# A nanobody against a BON domain-containing protein

The target was a BON domain-containing protein from Hyphomicrobiales: MAWWIPGSRDVINGIAVTPPEQDAPILVEEAVRLALEKDPLVDAAQVRVGVRRRVVRLTGWTKTEAIRAAAEADAWFVFSVDDVINEIEVGS

The starting nanobody, numbered sequentially along its chain, was: QVQLVESGGGLVQAGGSLRLACIASGRTSSILAMAWFRQAPGKEREFVAAIYVLNGYTYYGESVKGRFTISRDNAKNTVYLQMNRLKPEDTAVYFCAALVTISESGPTRRSKRFWGQGTQVTVSS

Every structure and binding outcome described here was computed, not measured.

## CDR2 and CDR3 against the target helices

Candidate 1 changed Pro107 to Thr in CDR3, where the proline's backbone hydrogen-bonded to target Arg68. No effect on affinity was expected, and the starting nanobody remained the working design. Threonine kept the bond, which probably depended little on this side chain.

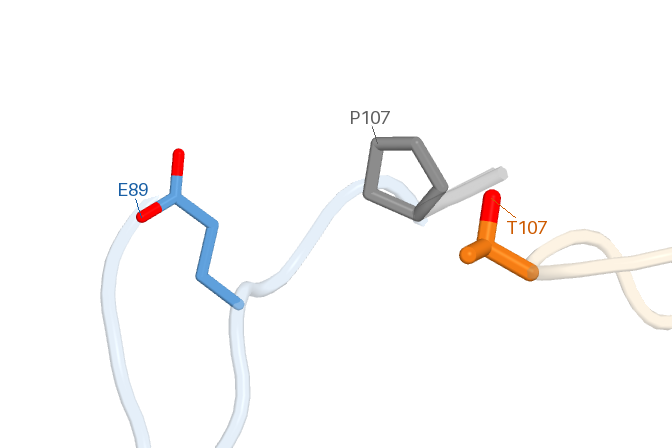
Pro107 to Thr near target Glu89, with the old side chain gray, the new one orange and target residues blue. Only one of the repeated predictions is pictured each time, with dashes for its possible hydrogen bonds; the description keeps to bonds found in a majority of the models.

Candidate 2 combined Tyr52 to Arg, Thr108 to His and Lys112 to Phe. Tyr52, in CDR2, had hydrogen-bonded to target Asp39 and Asp74 and rested against Leu41, Ala70, Ala73 and Phe77. Thr108 and Lys112 had only grazed target Arg68 and Trp76, respectively. There was reason to expect weaker binding, and the set was dropped. No reliable complex emerged. Arginine may have suited those nonpolar neighbors poorly, but its effect was not isolated.

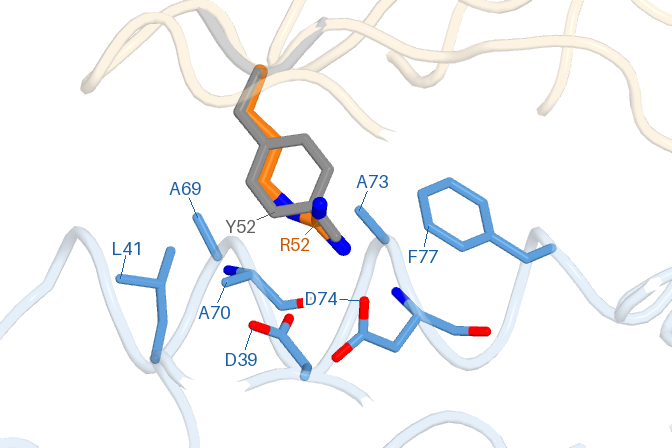
Tyr52 to Arg, laid onto the earlier pose, with target Asp39, Leu41, Ala73, Asp74 and Phe77.

Candidate 3 changed Tyr57 to Leu, Tyr59 to Trp and Lys112 to Trp. Tyr57 had lain against target Pro40 and Leu41, Tyr59 against Phe77, and Lys112 just within reach of Trp76. Introducing these mutations was predicted to lower binding sharply, and none was kept. The binder's placement became uncertain, so contacts could not show whether the bulky tryptophans or the lost Tyr57 ring mattered more.

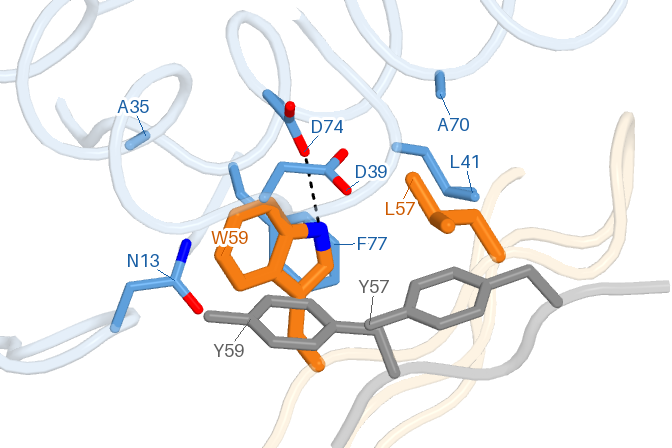
Tyr59 to Trp and Tyr57 to Leu, with target Asp39, Leu41, Asp74 and Phe77.

Candidate 4 combined Leu54 to Asp, Leu99 to Ile and Pro107 to Thr. Leu54 had brushed target Ala66 and Ala69, Leu99 had contacted Ala73 and Trp76, and Pro107 had made the backbone bond to Arg68. On this prediction, the combination would make binding stronger, and it became the working design. Asp54 had no lasting target contact, Ile99 lay against Trp76, and Thr107 kept the bond. Since Thr107 alone had been neutral, the gain probably involved position 54 or 99, though the contacts did not explain it.

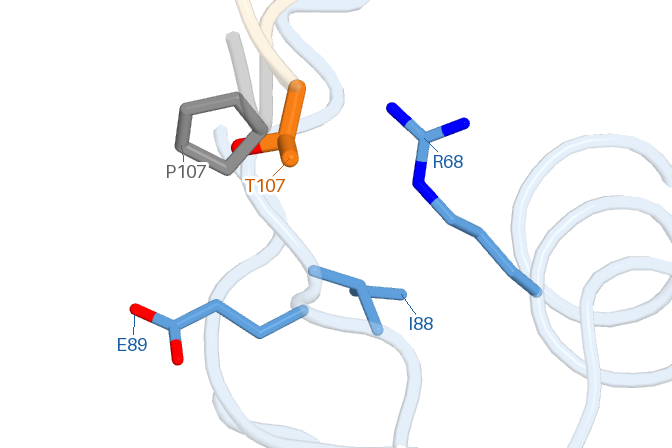
Pro107 to Thr, with target Arg68, Ile88 and Glu89.

## Around Trp76 and the adjoining loop

Candidate 5 changed Arg113 to Asp. This CDR3 arginine had hydrogen-bonded to the backbone of target Trp76, Val78, Phe79 and Val81 while leaning on Trp76 and Phe79. Had the mutation been adopted, the target was expected to be held far more weakly, so arginine stayed. No dependable binding arrangement was found. Backbone carbonyls at the end of a helix favor a positive hydrogen-bond donor, and a short, negative aspartate was probably repelled.

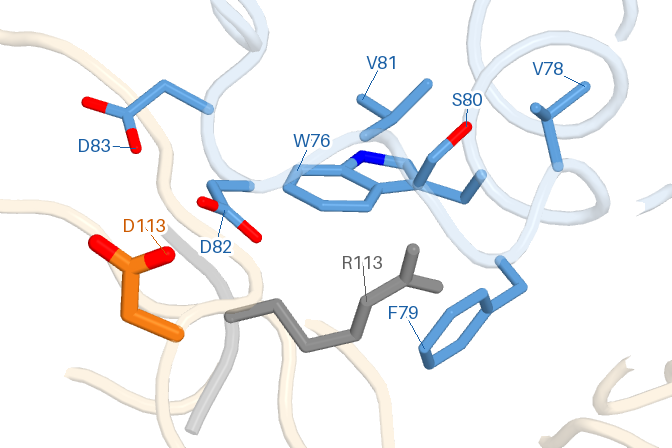
Arg113 to Asp, laid onto the earlier pose, with target Trp76 and Val78 through Asp83.

Candidate 6 combined Tyr59 to Thr, Ser111 to Ala and Arg113 to Gly. Tyr59 had contacted target Phe77, Ser111 had lightly touched Glu72, Trp76, Asp83 and Val84, and Arg113 had bonded to the backbone around Phe79. This form of the binder was predicted to grip much less tightly and was set aside. It could not be placed with confidence. Losing the arginine side chain was a plausible cause, although the other mutations may have contributed.

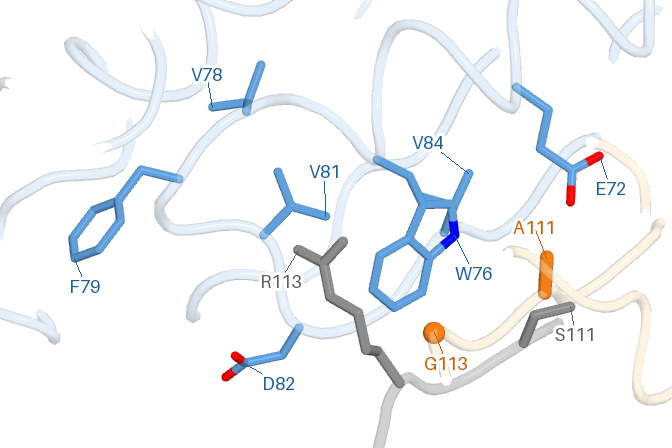
Arg113 to Gly and Ser111 to Ala, with target Glu72, Trp76, Phe79, Val81 and Val84.

Candidate 7 changed Thr107 to Val, Arg110 to Ser and Ser111 to Arg. Thr107 had made the backbone bond to target Arg68, Arg110 had rested on Ile85, and Ser111 had sat loosely near Glu72, Trp76, Asp83 and Val84. The computed effect on affinity was strongly detrimental, and the set was discarded.

The binder shifted, leaving Val107 and Ser110 without stable contacts. Arg111 lay against target Trp76 and formed a salt bridge with Glu72, but approached the like-charged Arg68. Binder Ala35 and Ile99 reached target Phe77, while Thr108 left target Glu87 and Arg109 lost its salt bridge to Glu72 and backbone bond to Asn86. The new contacts apparently could not compensate for dislodging CDR3.

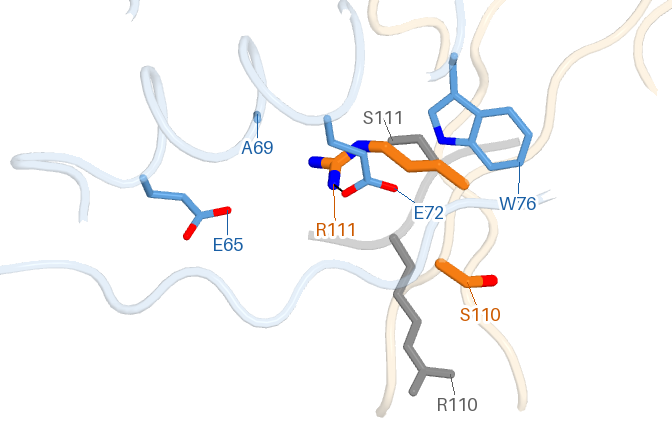
Ser111 to Arg and Arg110 to Ser, with the old binder laid onto the new pose beside target Glu65, Ala69, Glu72 and Trp76.

Candidate 8 changed Arg113 to Ile, replacing the side chain that bonded to the target backbone at Trp76, Val78, Phe79 and Val81. There was reason to expect weaker binding, and arginine was retained. Isoleucine still touched Trp76 but made none of those hydrogen bonds, suggesting that nonpolar contact supplied only part of what this site needed.

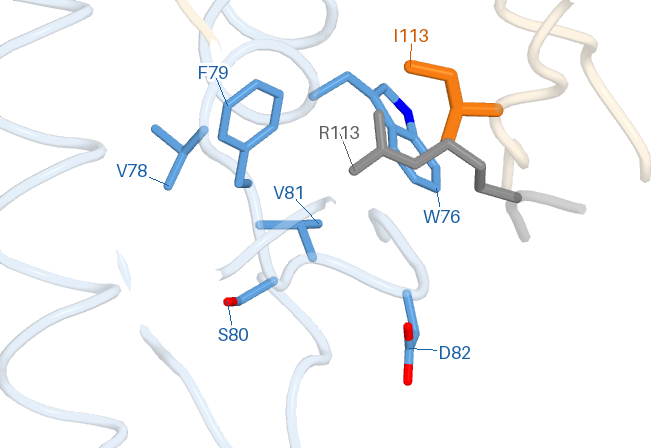
Arg113 to Ile, with target Trp76 and Val78 through Asp82.

Candidate 9 combined Leu32 to Arg, Thr108 to Val and Ser111 to Trp. Leu32, in CDR1, had contacted target Glu72, Thr108 had contacted Glu87, and Ser111 had grazed Glu72, Trp76, Asp83 and Val84. These mutations were predicted to lower binding greatly and were not kept. The modelled complex was unreliable. As in candidate 7, a large residue at 111 may have crowded the interface, but neither candidate tested that alone.

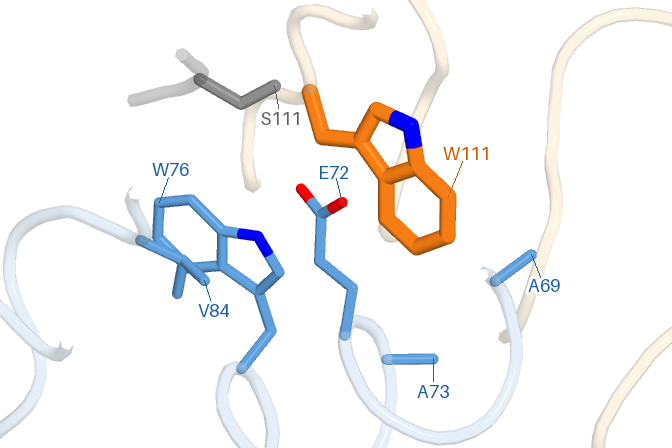
Ser111 to Trp, with target Ala69, Glu72, Ala73, Trp76 and Val84.

Candidate 10 changed Arg113 to Lys, again at the residue that leaned on target Trp76 and Phe79 and bonded to the nearby backbone. On this prediction, binding would be about the same, so the working design stood. The binder shifted, with lysine resting on Trp76, bonding to the backbone of Val78, Phe79 and Val81, and pairing its own backbone with Asp82. A long side chain with a positive tip seemed to be the feature that mattered.

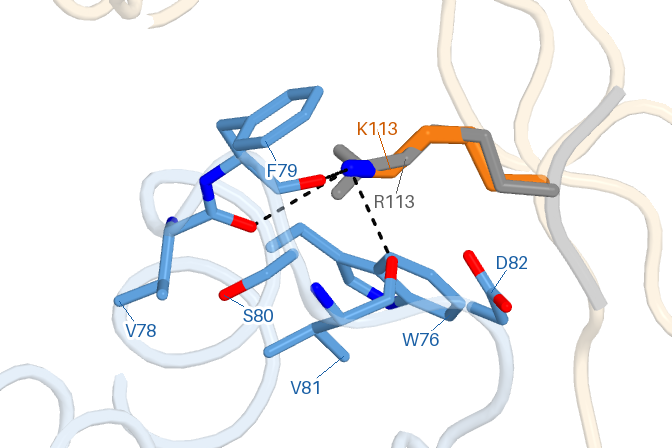
Arg113 to Lys, with target Trp76 and Val78 through Asp82.

Candidate 11 changed Arg110 to Ile, where the arginine had lain against target Ile85. With this mutation, the target was expected to be held about equally tightly, and it was not adopted. Isoleucine also contacted Ile85, so arginine's hydrocarbon stem had probably mattered more than its charge in this design.

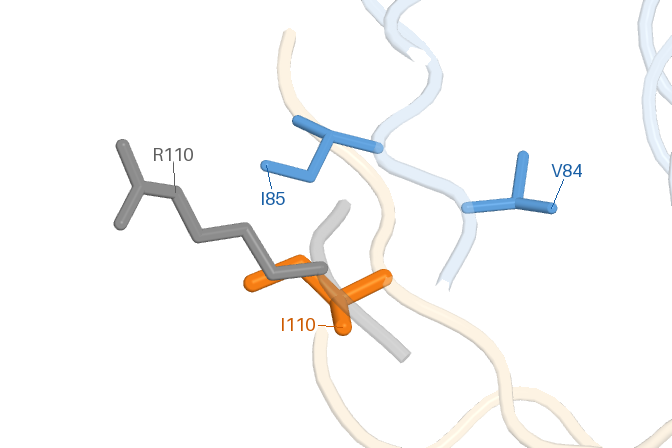
Arg110 to Ile, with target Val84 and Ile85.

Candidate 12 changed Ala33 to Met in CDR1, where alanine had made no persistent target contact. The methionine form was predicted to grip more tightly and became the working design. Met33 reached target Ala73 and Trp76, its flexible nonpolar chain probably filling space that alanine had left empty. Elsewhere, binder Glu44 gained contact with target Phe79 as Trp115 lost it, and Tyr52 gained a hydrogen bond to the backbone of target Ala69.

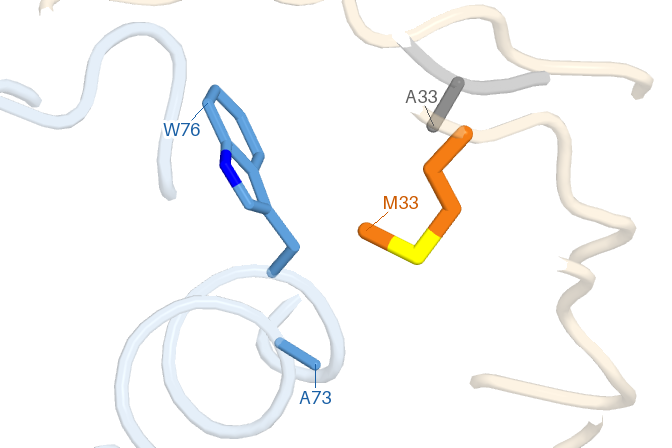
Ala33 to Met, with target Ala73 and Trp76.

## The target strand and the interface rim

Candidate 13 combined Tyr52 to Pro, Thr107 to Arg and Arg110 to Lys. Tyr52 had touched and hydrogen-bonded to target Ala69, Thr107 had bonded through its backbone to Arg68, and Arg110 had contacted Ile85. Essentially no effect on affinity was expected, and the working design was unchanged. Pro52 lost steady contact, while Lys110 stayed on target Ile85. Arg107 kept the backbone bond and formed a salt bridge with target Glu89, and binder Lys112 gained one with Asp83. These gains may have offset the missing tyrosine.

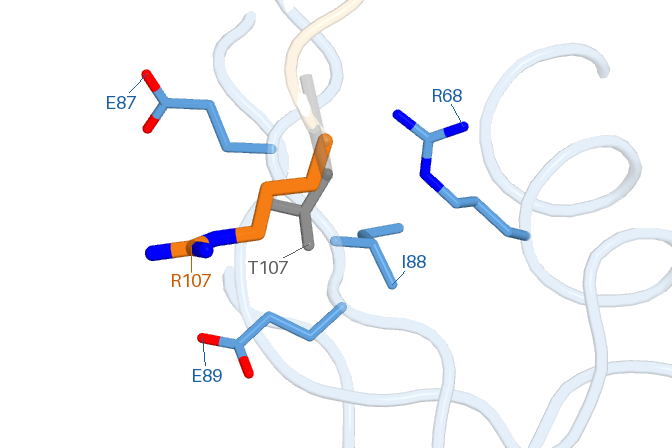
Thr107 to Arg, with the old binder laid onto the new pose beside target Arg68, Glu87, Ile88 and Glu89.

Candidate 14 changed Tyr59 to Gln, Lys112 to Ser and Arg113 to Lys. Tyr59 had contacted target Ala73 and Phe77, Lys112 had touched Asp83, and Arg113 had bonded along the backbone from Trp76 to Asp82. There was reason to expect weaker binding, and the set was dropped.

Gln59 touched only target Phe77, Ser112 hydrogen-bonded to Asp83, and Lys113 kept the bonds to Phe79, Val81 and Asp82 but not Trp76 or Val78. Binder Ser111 lost hydrogen bonds to target Glu72 and Trp76. Because Lys113 alone had been tolerated earlier, the cost probably involved position 59 or 112.

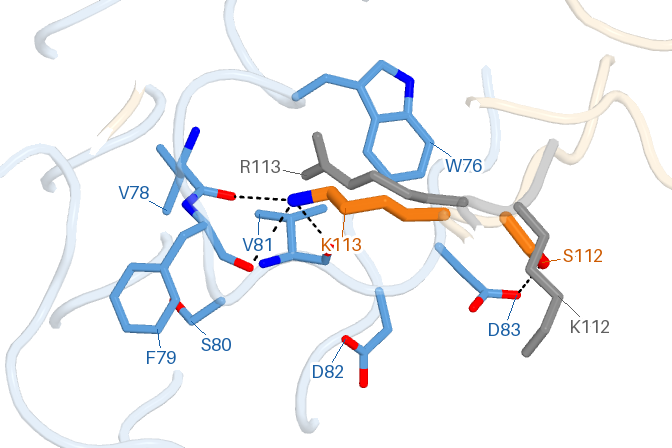
Arg113 to Lys and Lys112 to Ser, with target Trp76 and Val78 through Asp83.

Candidate 15 combined Leu32 to Asn, Arg109 to Tyr and Arg113 to Val. Leu32 had grazed target Glu72, Arg109 had formed a salt bridge with Glu72 and a backbone bond with Asn86, and Arg113 had gripped the loop after Trp76. Introducing the set was predicted to lower binding steeply, and it was discarded. No trustworthy complex was obtained. Valine, like isoleucine, could not supply arginine's side-chain hydrogen bonds at 113, which likely explained part of the loss.

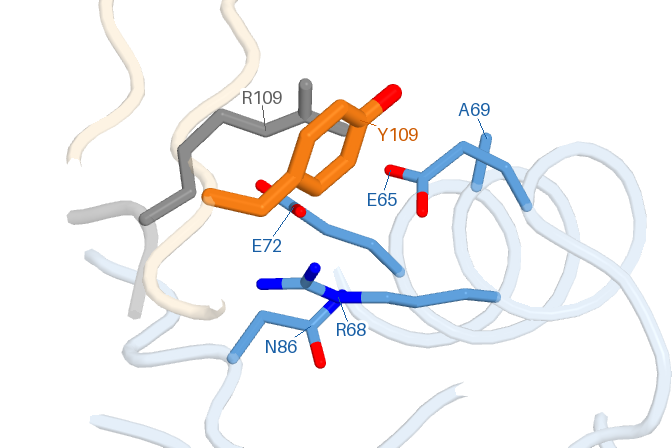
Arg109 to Tyr, with target Glu65, Arg68, Ala69, Glu72 and Asn86.

Candidate 16 changed Arg109 to Thr, at the residue that paired with target Glu72 by charge and Asn86 by backbone. On this prediction, the mutation would make binding stronger, and it entered the working design. Thr109 kept only the backbone bond. Binder Arg110 gained contact with target Asp83 and Lys112 formed a salt bridge with it, while Ser111 lost its hydrogen bonds to target Glu72 and Trp76. Threonine favors extended backbones and may have steadied CDR3 against the target strand, making the Glu72 salt bridge dispensable.

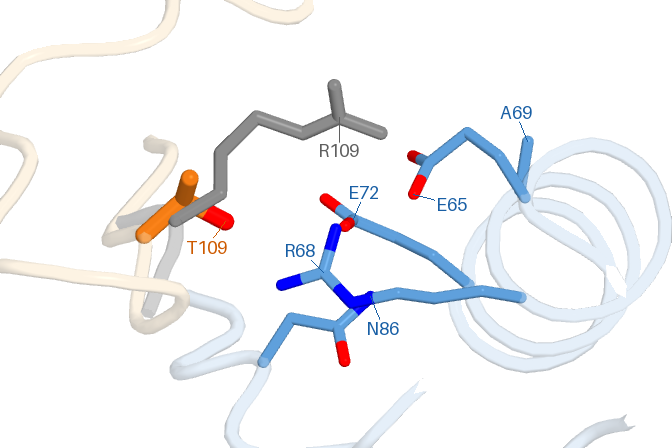
Arg109 to Thr, with target Glu65, Arg68, Ala69, Glu72 and Asn86.

Candidate 17 changed Leu32 to Pro, where leucine had only brushed target Glu72. The target was expected to be held about as tightly, and leucine stayed. Proline made no lasting contact, and binder Arg110 lost its contact with target Asp83. Neither interaction appeared to contribute much.

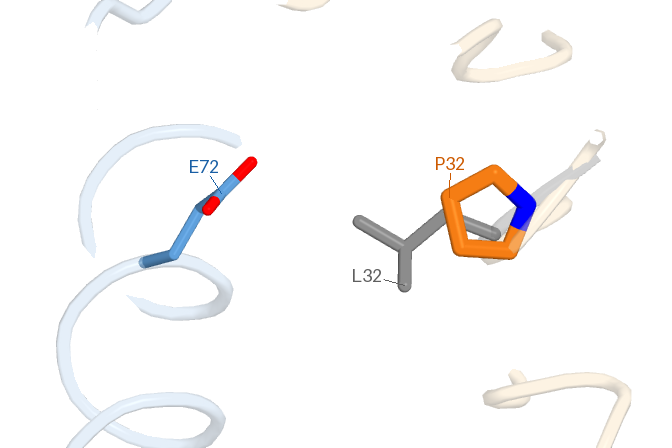
Leu32 to Pro, with target Glu72.

Candidate 18 changed Ser105 to Thr, at a CDR3 position with no stable target contact. This form was predicted to grip about as tightly and was not carried forward. Threonine also stayed clear of the target, so its extra methyl group presumably had nothing to engage.

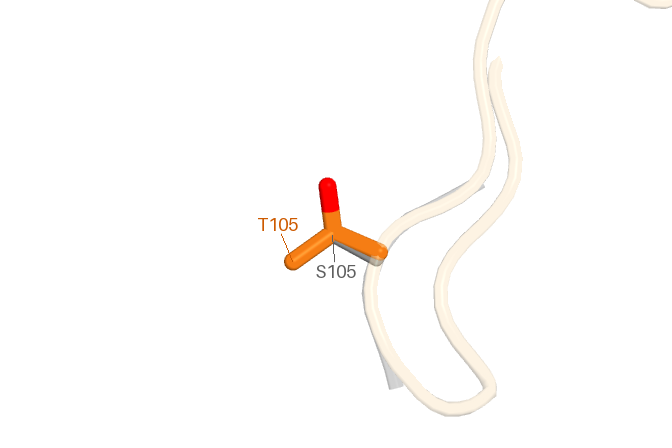
Ser105 to Thr, with no target residue close enough to be drawn.

## The interface as a whole

The best design was candidate 16, carrying Ala33 to Met, Leu54 to Asp, Leu99 to Ile, Pro107 to Thr and Arg109 to Thr. It was predicted to bind far better than the starting nanobody, with a confidently modelled interface.

Its sequence was: QVQLVESGGGLVQAGGSLRLACIASGRTSSILMMAWFRQAPGKEREFVAAIYVDNGYTYYGESVKGRFTISRDNAKNTVYLQMNRLKPEDTAVYFCAAIVTISESGTTTRSKRFWGQGTQVTVSS

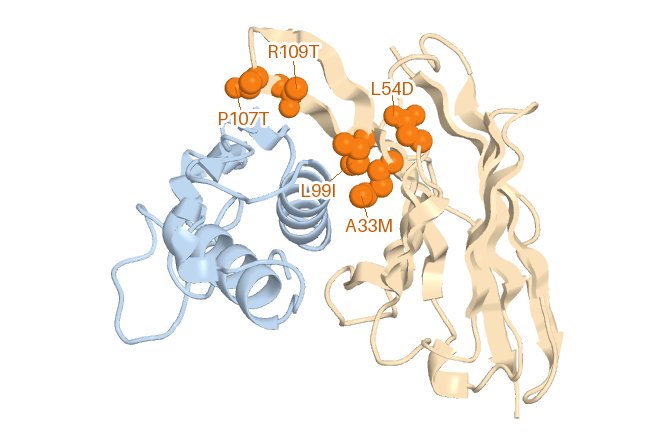
The whole final complex, with the target pale blue, the binder pale orange and side chains that differ from the start as orange spheres.

The predictions favored nonpolar cover for target Ala69, Ala73, Trp76, Phe77 and Phe79. Binder Met33, Tyr52, Tyr59 and Ile99 supplied it alongside framework Phe37, Arg45 and Phe47, although only Met33 was shown to help in isolation. They also favored an extended CDR3, with binder Thr109, Ser111 and Arg113 pairing backbones with target Asn86, Val84 and Asp82. Threonine suited 109 better than arginine. Position 110 accepted arginine, lysine or isoleucine against target Ile85, and positive residues at 110 and 112 complemented target Asp83.

The clearest preference was for a long, positive hydrogen-bond donor at binder position 113, arginine or lysine, facing the target backbone after Trp76. The predictions argued against acidic or nonpolar residues there. More tentatively, since these changes came only in combinations, they argued against bulk at 111, large aromatics at 112 and replacing Tyr59.